A nanobody against a Nocardia DUF4873 protein

The starting design is a 126-residue nanobody that rests its three CDR loops against strands of a DUF4873 domain-containing protein from Nocardia.

Target sequence: MRRHGRPKPHHFDITVAADRHPDHDYTGPAVLDLPGAEYSVLATLTGHLDPIDGRYHWYGRLDPTETTTLPEPTRASAFLVLPGREPAAAHLTERDPWGNLRVTGIGTPPFALEA

Starting nanobody: QVQLVESGGGPVEAGGSLRLSCAASGRTSSIYSMAWFRQAPGKEREFLSVLKLVVNRTSIADSVKGRFTMSRDPAKITVYLQMNGLKPEDTAVYYCAARGWSRSGEPDDESVYADWGQGTQVTVSS

Here is the predicted structure of the unmutated complex.
């Protein structure tokens, strides 16, 4: 495992042979909702329809805002909520050395899909 | 900006019940959760309960679990605190508070709540 500032991908693409650029993405405010606390984050999200399972996979990065320290990833139920939109079930995969969290989900993403 | 108005406080006999209401107005779409706190004279403010409006979940402090219940009006941004089996030590000013999208922390941390009501007095006599 390598630290920031060395060759290392920050994003994990879902391994799909024909990687497709998403038709949309989201960069903006969000709340990471955990059973014990809520965190205001800047979310950078994208996704794709996975040809292997036929489901939409979404993923991205959650940056802390202000001086808030984001928690270590847990298996606890997590939701990612964007202003004005339905909560989306989320999985936290890792926290990088800079304090950002990686997040993934399958199914309806927390952001709007463009037509 | 959100404005919060508590109501329903007043005198009550020990063993009695009260239902407090907190009505939110203004930019209510900016509210992520609403909470109840109380402060007895000379004591620090105490967390009682929180309702996360967006994910529709509640939690309640152990000190009042089984006696107090938090709920919401499904039609508007109004939350309630149902208080049963009241004791003289429940005498306090009860505050409603609202958390928006810009602050992080645990629900019992006062600093996560940007908007506060004026409070409503509950006085429990023996």
């Amino acid at each position: 495992m390598r630290r920031h500032g060395r060759p290392k991908p920050h994003h994990f693409d879902i391994t799909v042979a024909a990687d497709r650029h998403p038709d949309h993405d989201y960069t903006g405010p969000a709340v990471l909702d955990l059973p014990g606390a809520e965190y205001s984050v800047l979310a950078t999200l994208t996704g794709h329809l996975d040809p292997i399972d036929g489901r939409y996979h979404w993923y991205g990065r959650l940056d802390p805002t202000e001086t808030t320290t984001l928690p270590e990833p847990t298996r606890a139920s997590a939701f990612l909520v964007l202003p004005g939109r339905e909560p989306a079930a989320a999985h936290l995969t890792e926290r990088d050395p800079w304090g950002n969290l990686r997040v993934t989900g399958i199914g309806t993403p927390p952001f709007a899909l463009e037509a | 900006q959100v404005q919060l108005v508590e109501s329903g406080g007043g005198p009550v006999e020990a063993g009695g019940s009260l239902r407090l209401s907190c009505a939110a107005s203004g930019r209510t779409s900016s509210i992520y959760s609403m909470a109840w706190f109380r402060q007895a004279p000379g004591k620090e403010r105490e967390f009682l309960s929180v309702l996360k409006l967006v994910v529709n979940r509640t939690s309640i402090a152990d000190s009042v679990k089984g006696r107090f219940t938090m709920s919401r009006d499904p039609a508007k941004i109004t939350v309630y605190l149902q208080m049963n089996g009241l004791k003289p030590e429940d005498t306090a000013v009860y505050y409603c508070a609202a958390r928006g999208w810009s602050r992080s922390g645990e629900p019992d941390d006062e600093s996560v709540y940007a908007d506060w009501g004026q409070g409503t007095q509950v006085t429990v006599s023996s």

Numbering runs sequentially along each chain, without an antibody scheme. Binder Tyr32, Lys52 and Arg99 gather around the target's acidic pair, Asp33 and Glu38. CDR2 also reaches target Phe79 and Pro87, while CDR3 hydrogen-bonds along the target strand from Glu38 to Ser40. Every structure and binding effect here comes from computation, not experiment. Each variant is built on, and compared with, the best design so far, called the working design.

1. Do Lys52Gln and Val54Gln cost us any binding? In CDR2, Lys52 forms salt bridges with target Asp33 and Glu38, and Val54 touches target Pro87. Result: Yes, predicted binding falls sharply. No reliable pose emerges. Glutamine can hydrogen-bond but has no charge, so this particular design may depend on the lysine's salt bridges, though the two mutations cannot be separated.

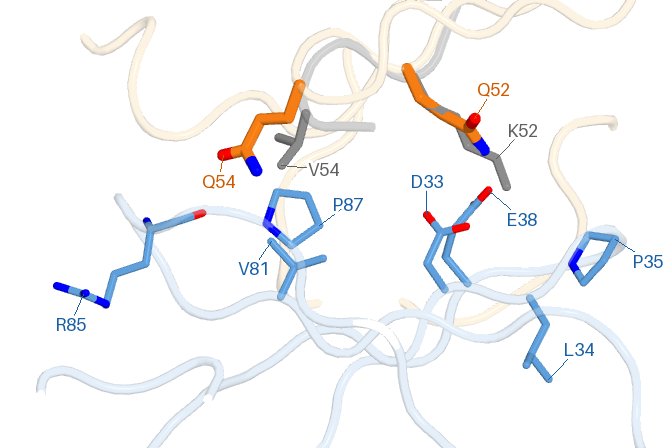
Lys52Gln and Val54Gln overlaid on the earlier pose near target Asp33, Glu38 and Pro87, with old side chains gray, new ones orange and target residues blue. The close-ups each come from a single predicted structure, whose polar contacts are dashed; some don't hold up in repeat predictions, and the text doesn't count them.

2. Would we regret ordering Ser104Arg with Gly105Leu? In CDR3, Ser104 touches target Tyr39 and Thr68 and bonds to the backbone of target Ser40. Gly105 pairs backbone to backbone with target Glu38. Result: Probably, as predicted binding gets much worse. The model cannot place the binder with confidence. Two bulky side chains may crowd a stretch that must lie close to the target strand.

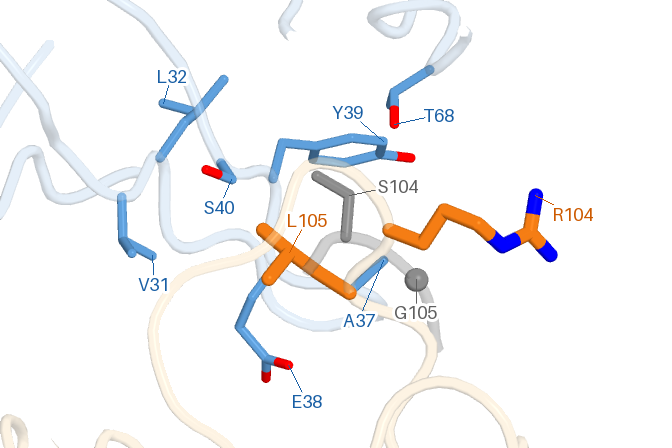
Ser104Arg and Gly105Leu overlaid on the earlier pose beside target Glu38, Tyr39, Ser40 and Thr68.

3. What should we expect from Lys52Gln, Val54Gln and Gly100Leu together? Lys52 bridges the target's acidic pair, Val54 meets target Pro87, and Gly100 in CDR3 has no lasting contact. Result: Predicted binding is greatly impaired. Again the pose is uncertain. The added leucine does not rescue the glutamine pair, and its own effect cannot be read.

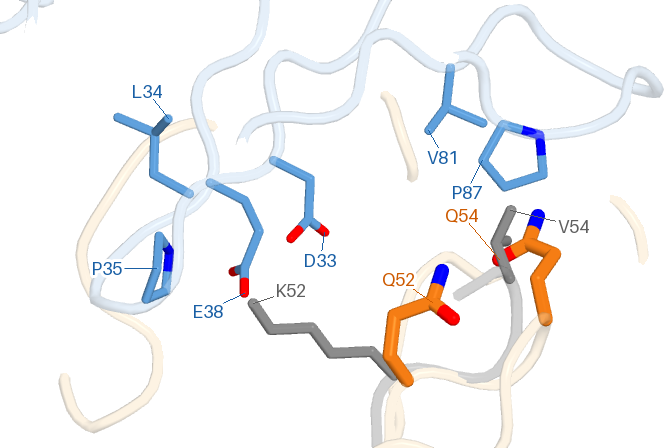
Lys52Gln and Val54Gln overlaid on the earlier pose near target Asp33, Leu34, Glu38 and Pro87.

4. What happens when the binder carries Ser29Gly and Pro107Thr? Ser29 in CDR1 makes no persistent contact, and Pro107 in CDR3 only grazes target Gly36 and Ala37. Result: Predicted binding improves greatly, and this becomes the working design. Thr107 bonds to the backbone of target Gly36 through both its backbone and its side chain, and lies against target Ala37 and Glu38. Binder Ser33 gains a hydrogen bond to target Glu38. Threonine offers an amide hydrogen and a hydroxyl, both missing from proline, which plausibly suits this exposed turn. Gly29 makes no lasting contact but could contribute through loop shape.

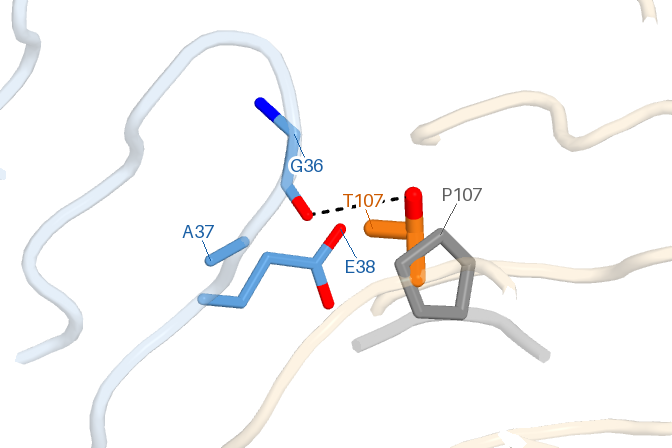
Pro107Thr beside target Gly36, Ala37 and Glu38.

5. Do Trp101Ile and Thr107Tyr do anything to binding? Trp101 in CDR3 covers target Val31, Val81, Leu82 and Pro83, while Thr107 grips target Gly36. Result: Yes, they are predicted to weaken it. Ile101 keeps the backbone bond to target Ser40 and touches target Phe12, Ile14 and Val31, but leaves the rest of the tryptophan's patch. Tyr107 retains only the backbone-to-backbone bond to target Gly36 and contact with that residue. Either the smaller hydrophobe or the lost threonine bond could be responsible.

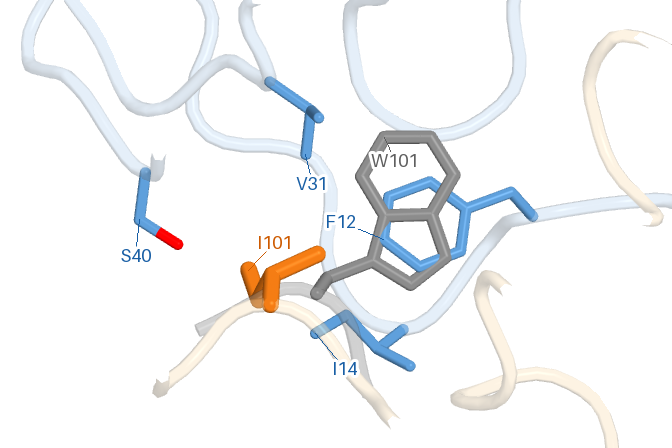
Trp101Ile near target Phe12, Ile14, Val31 and Ser40, with the old binder overlaid on the new pose.

6. Is there a price for Val55Ile, Arg99Trp and Ser104Asn? Val55 in CDR2 touches target Asp33, Phe79 and Pro87. Arg99 in CDR3 forms a salt bridge with target Glu38, and Ser104 bonds to target Ser40 and Thr68. Result: Yes, some binding is lost in the prediction. Trp99 rests on target Val31 and Glu38 without a salt bridge, and binder Lys52 loses its bridge to that glutamate too. Ile55 leaves target Asp33, and Asn104 drops the bond to target Thr68. Leaving the glutamate without either charged partner is a plausible cause.

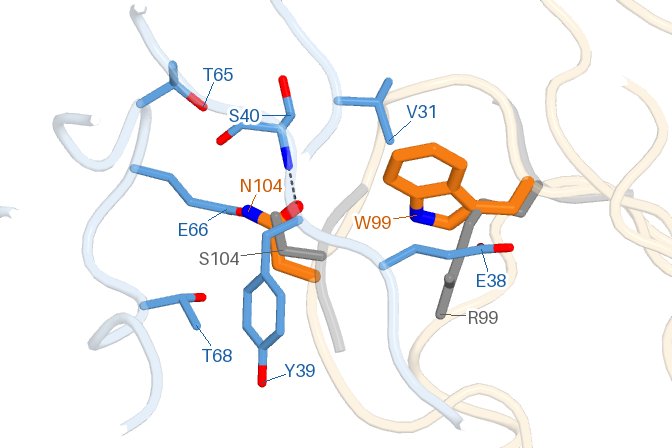
Arg99Trp and Ser104Asn near target Val31, Glu38, Ser40 and Thr68.

7. Would we be sorry to order Val55Tyr, Gly105Ser and Glu106Gln? Val55 sits against target Asp33, Phe79 and Pro87, Gly105 pairs with target Glu38, and Glu106 brushes target Gly36 and Ala37. Result: Probably, since predicted binding drops steeply. No dependable binding mode appears. Tyrosine may be too large for the valine's site, or position 105 may need glycine's flexibility and lack of a side chain.

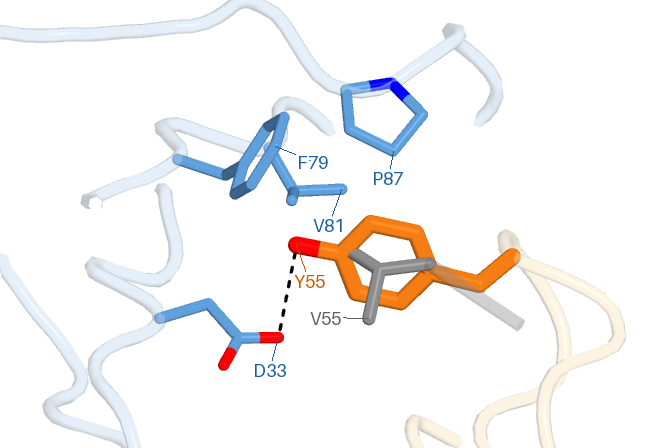
Val55Tyr near target Asp33, Phe79, Val81 and Pro87.

8. How should Val55Asp with Ser104Tyr compare with the working design? Val55 lies by target Asp33, Phe79 and Pro87, and Ser104 by target Tyr39, Ser40 and Thr68. Result: Binding is expected to be far weaker. The complex has no settled arrangement. Aspartate would bring negative charge near a target acid and a greasy patch, while tyrosine may overfill the serine's space.

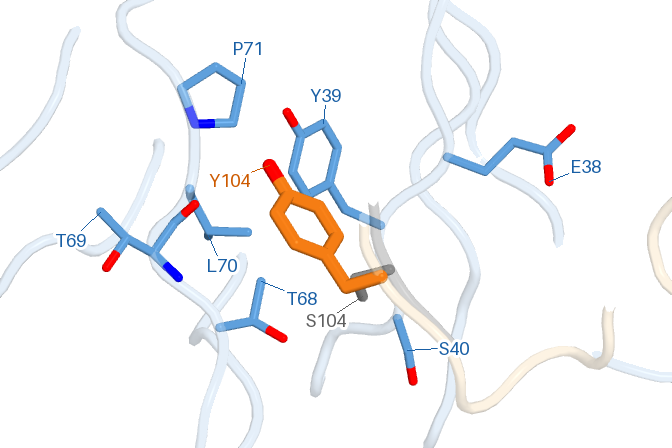
Ser104Tyr overlaid on the earlier pose near target Tyr39, Ser40 and Thr68.

9. What becomes of binding with Tyr32Ile, Val55Asp and Thr107Ile? Tyr32 in CDR1 touches target Val31, Glu38 and Val81 and bonds to target Asp33. Val55 meets target Asp33, Phe79 and Pro87, and Thr107 holds target Gly36. Result: Predicted binding deteriorates. Ile32 reaches only target Val31, Asp55 loses steady contact, and Ile107, lacking a hydroxyl, makes no side-chain bond. Binder Arg57 gains a salt bridge to target Asp33, apparently too little to offset these losses.

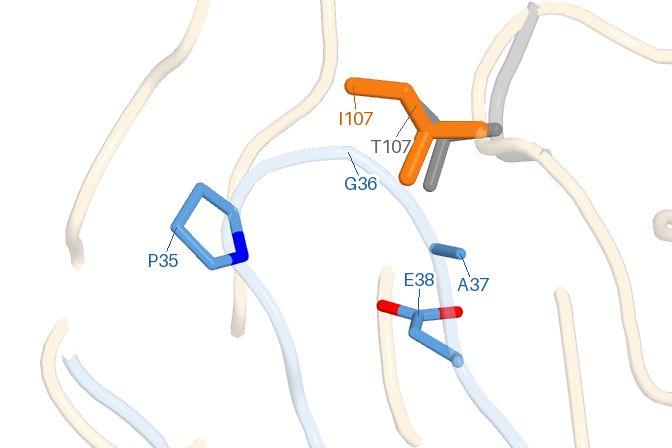
Thr107Ile beside target Pro35, Gly36, Ala37 and Glu38.

10. Do Tyr32Asp, Ser104Asn and Thr107His make any difference? Tyr32 contacts both target acids, Ser104 bonds to target Ser40 and Thr68, and Thr107 to target Gly36. Result: Yes, they greatly weaken predicted binding. The binder's placement becomes doubtful. Asn104 was compatible with a pose in variant 6, so suspicion falls more on the histidine or on Asp32, which the target's acids could repel.

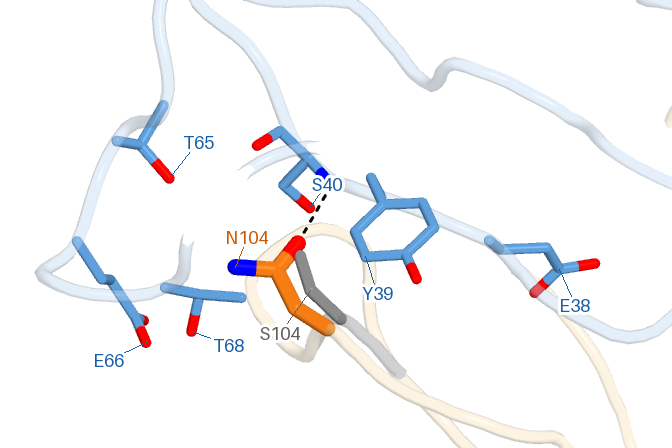
Ser104Asn near target Tyr39, Ser40 and Thr68.

11. Do Arg27Tyr, Lys52Gln and Val54Gln cost us anything? Arg27 in CDR1 has no regular contact, Lys52 bridges target Asp33 and Glu38, and Val54 touches target Val81 and Pro87. Result: No, predicted binding improves, and this becomes the working design. Gln52 bonds to target Asp33 and the backbone of target Leu34 and Ala37, while Gln54 touches target Val81. Binder Arg57 now bonds to the backbone of target Leu34, and binder Tyr32 withdraws from the acids. The same glutamines fared badly in variants 1 and 3, so context matters. Perhaps Thr107 secures the turn enough for neutral hydrogen bonds to replace salt bridges. Gly29 and Tyr27 also distinguish this background, although neither makes steady contact.

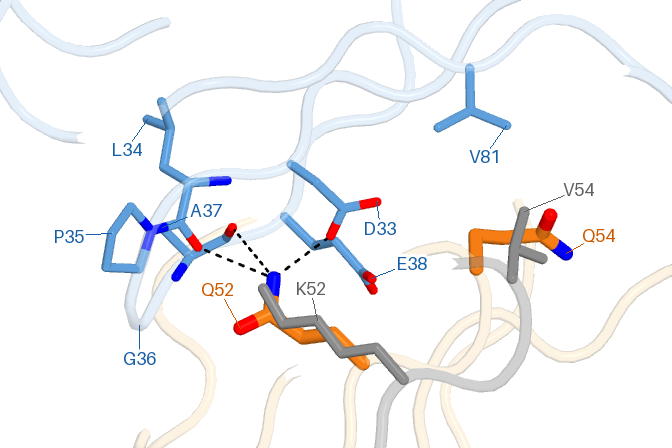
Lys52Gln and Val54Gln near target Asp33, Leu34, Ala37, Glu38 and Val81.

12. Is Val55Leu with Thr107Tyr an order we would regret? Val55 touches target Asp33, Phe79 and Pro87, and Thr107 bonds to target Gly36. Result: Probably, because predicted binding is much worse. Leu55 adds contact with target Val81, but Tyr107 lacks the threonine's side-chain bond, and binder Gln52 loses its hydrogen bonds. Binder Tyr32 returns to the acids. The larger side chains may shift the binder enough to undo the network around the turn.

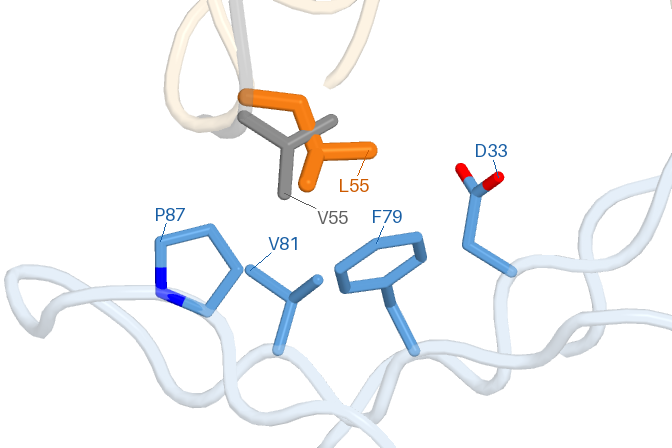
Val55Leu near target Asp33, Phe79, Val81 and Pro87, with the old binder overlaid on the new pose.

13. What is the outlook for Tyr32Glu, Arg99Val and Ser104Leu? Tyr32 touches target Val31, Arg99 binds target Glu38 and Ser40, and Ser104 bonds to the backbone of target Ser40. Result: Predicted binding is severely impaired. No trustworthy pose is found. Adding an acid while removing an arginine probably suits this acidic surface poorly, and leucine cannot supply serine's side-chain bond.

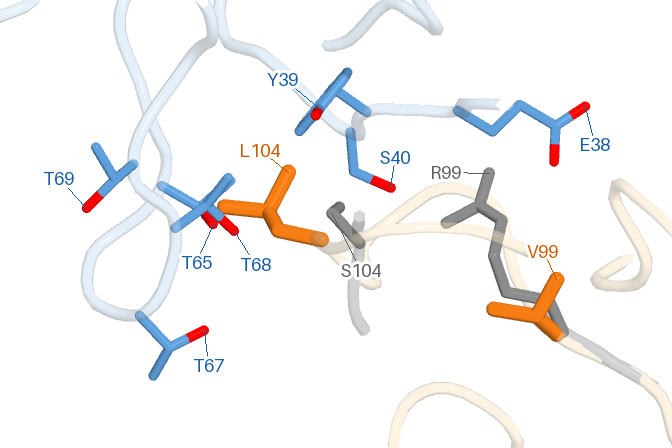
Arg99Val and Ser104Leu overlaid on the earlier pose near target Glu38, Tyr39, Ser40 and Thr68.

14. What happens with Gln54Thr, Gly100Asp and Thr107Lys? Gln54 touches target Val81, Gly100 skims target Ser40, and Thr107 holds target Gly36. Result: Predicted binding deteriorates sharply. Yet Lys107 forms a salt bridge with target Asp33 and bonds to the backbone of target Leu34 and Pro35. Thr54 adds contact with target Pro87, and Asp100 finds no stable partner. Binder Gln52 loses its bonds to the target backbone, so the lysine may be competing with it. Attractive new contacts need not add up to a better interface.

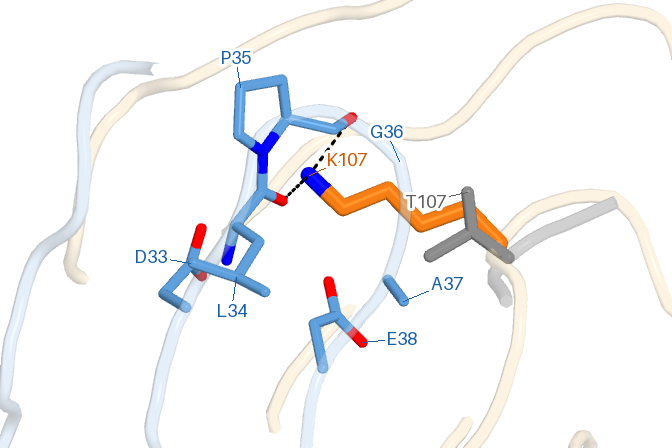
Thr107Lys beside target Asp33, Leu34, Pro35 and Gly36.

15. Do Gln52Tyr and Gly105Ser change binding at all? Gln52 bonds to target Asp33, Leu34 and Ala37, and Gly105 to the backbone of target Glu38. Result: Yes, predicted binding becomes much weaker. The model settles on no convincing pose. A tyrosine ring is unlikely to reproduce the amide's bonds, and Gly105Ser, also present in variant 7, remains a suspect.

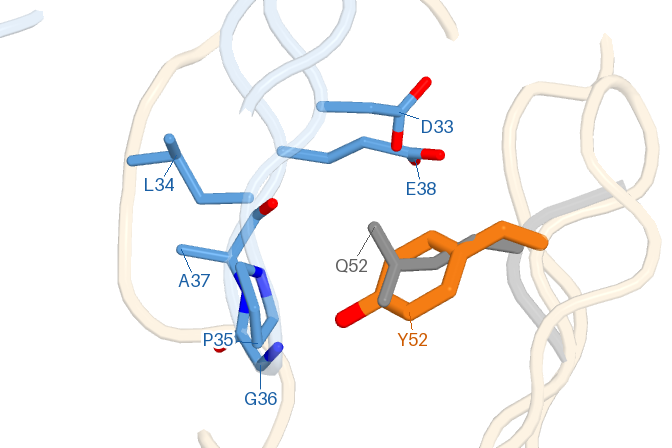
Gln52Tyr overlaid on the earlier pose near target Asp33, Leu34, Ala37 and Glu38.

16. Do we give up any binding with Arg99Val and Gly100Asn? Arg99 forms a salt bridge with target Glu38 and bonds to target Ser40, which Gly100 just brushes. Result: Yes, the predicted loss is large. Val99 scarcely reaches the glutamate, and Asn100 holds no contact. Binder Gln52 and Trp101 also lose some packing. The missing salt bridge is a likely reason, though replacing glycine may also distort the loop.

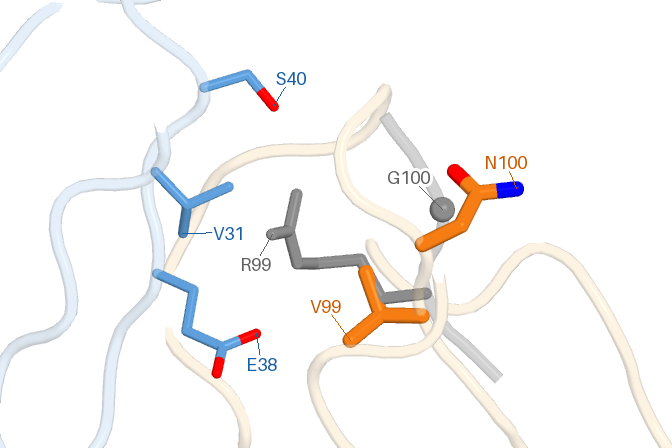
Arg99Val and Gly100Asn near target Val31, Glu38 and Ser40.

17. Would we regret Ser33Asp, Arg57Asp and Arg99Met? Binder Ser33 and Arg99 both engage target Glu38, while Arg57 bonds to the backbone of target Leu34 and touches target Pro35. Result: Probably, as predicted binding is far poorer. No clear pose remains. Removing two positive charges and adding two negative ones likely sets the binder against the target's acids.

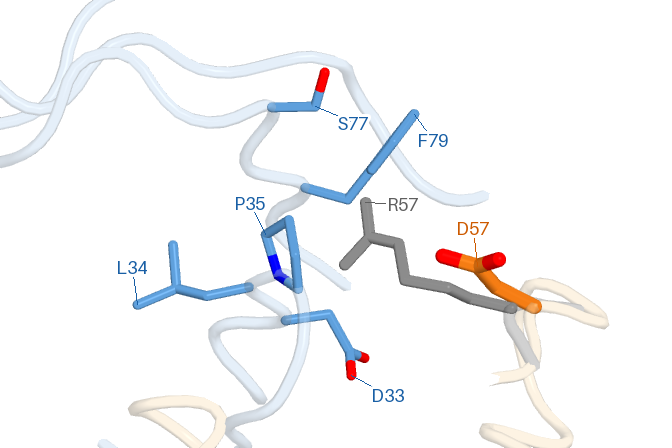
Arg57Asp overlaid on the earlier pose near target Asp33, Leu34, Pro35 and Phe79.

The best design overall is variant 11, carrying Arg27Tyr, Ser29Gly, Lys52Gln, Val54Gln and Pro107Thr. Its interface is modelled with confidence, and its predicted binding is far better than the starting design's.

Final sequence: QVQLVESGGGPVEAGGSLRLSCAASGYTGSIYSMAWFRQAPGKEREFLSVLQLQVNRTSIADSVKGRFTMSRDPAKITVYLQMNGLKPEDTAVYYCAARGWSRSGETDDESVYADWGQGTQVTVSS

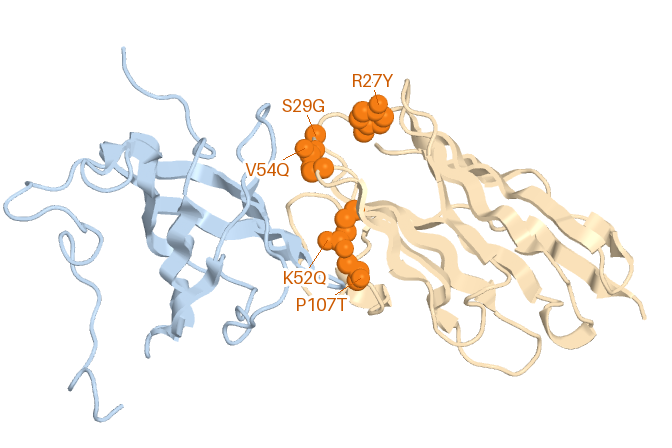
The final complex, with the target pale blue, the binder pale orange and side chains that differ from the start as orange spheres.

What does this target want from a binder? Every variant combines mutations, so preferences at single positions are inferences. The predictions favor hydrogen bonds along the target's stretch from Asp33 to Ser40, many of them to its backbone. Binder Thr107 holds the turn with a small hydroxyl side chain, Gly105 lies close against the strand, and a small polar Ser104 bonds beside it. Target Glu38 is best met by binder Arg99 and Ser33. Binder Gln52 and Arg57 engage the target around Leu34, but the glutamines at binder positions 52 and 54 are favored only alongside Tyr27, Gly29 and Thr107.

Around this polar center, the predictions favor a compact valine at binder position 55 against target Phe79 and Pro87, a broad tryptophan at 101 near target Pro29 and Ala30, and tyrosine at 32 against target Val31. They argue against new acids at binder positions 32, 33, 55 and 57, removing Arg99, replacing Gly100 or Gly105, and adding bulk at 55, 104 or 107.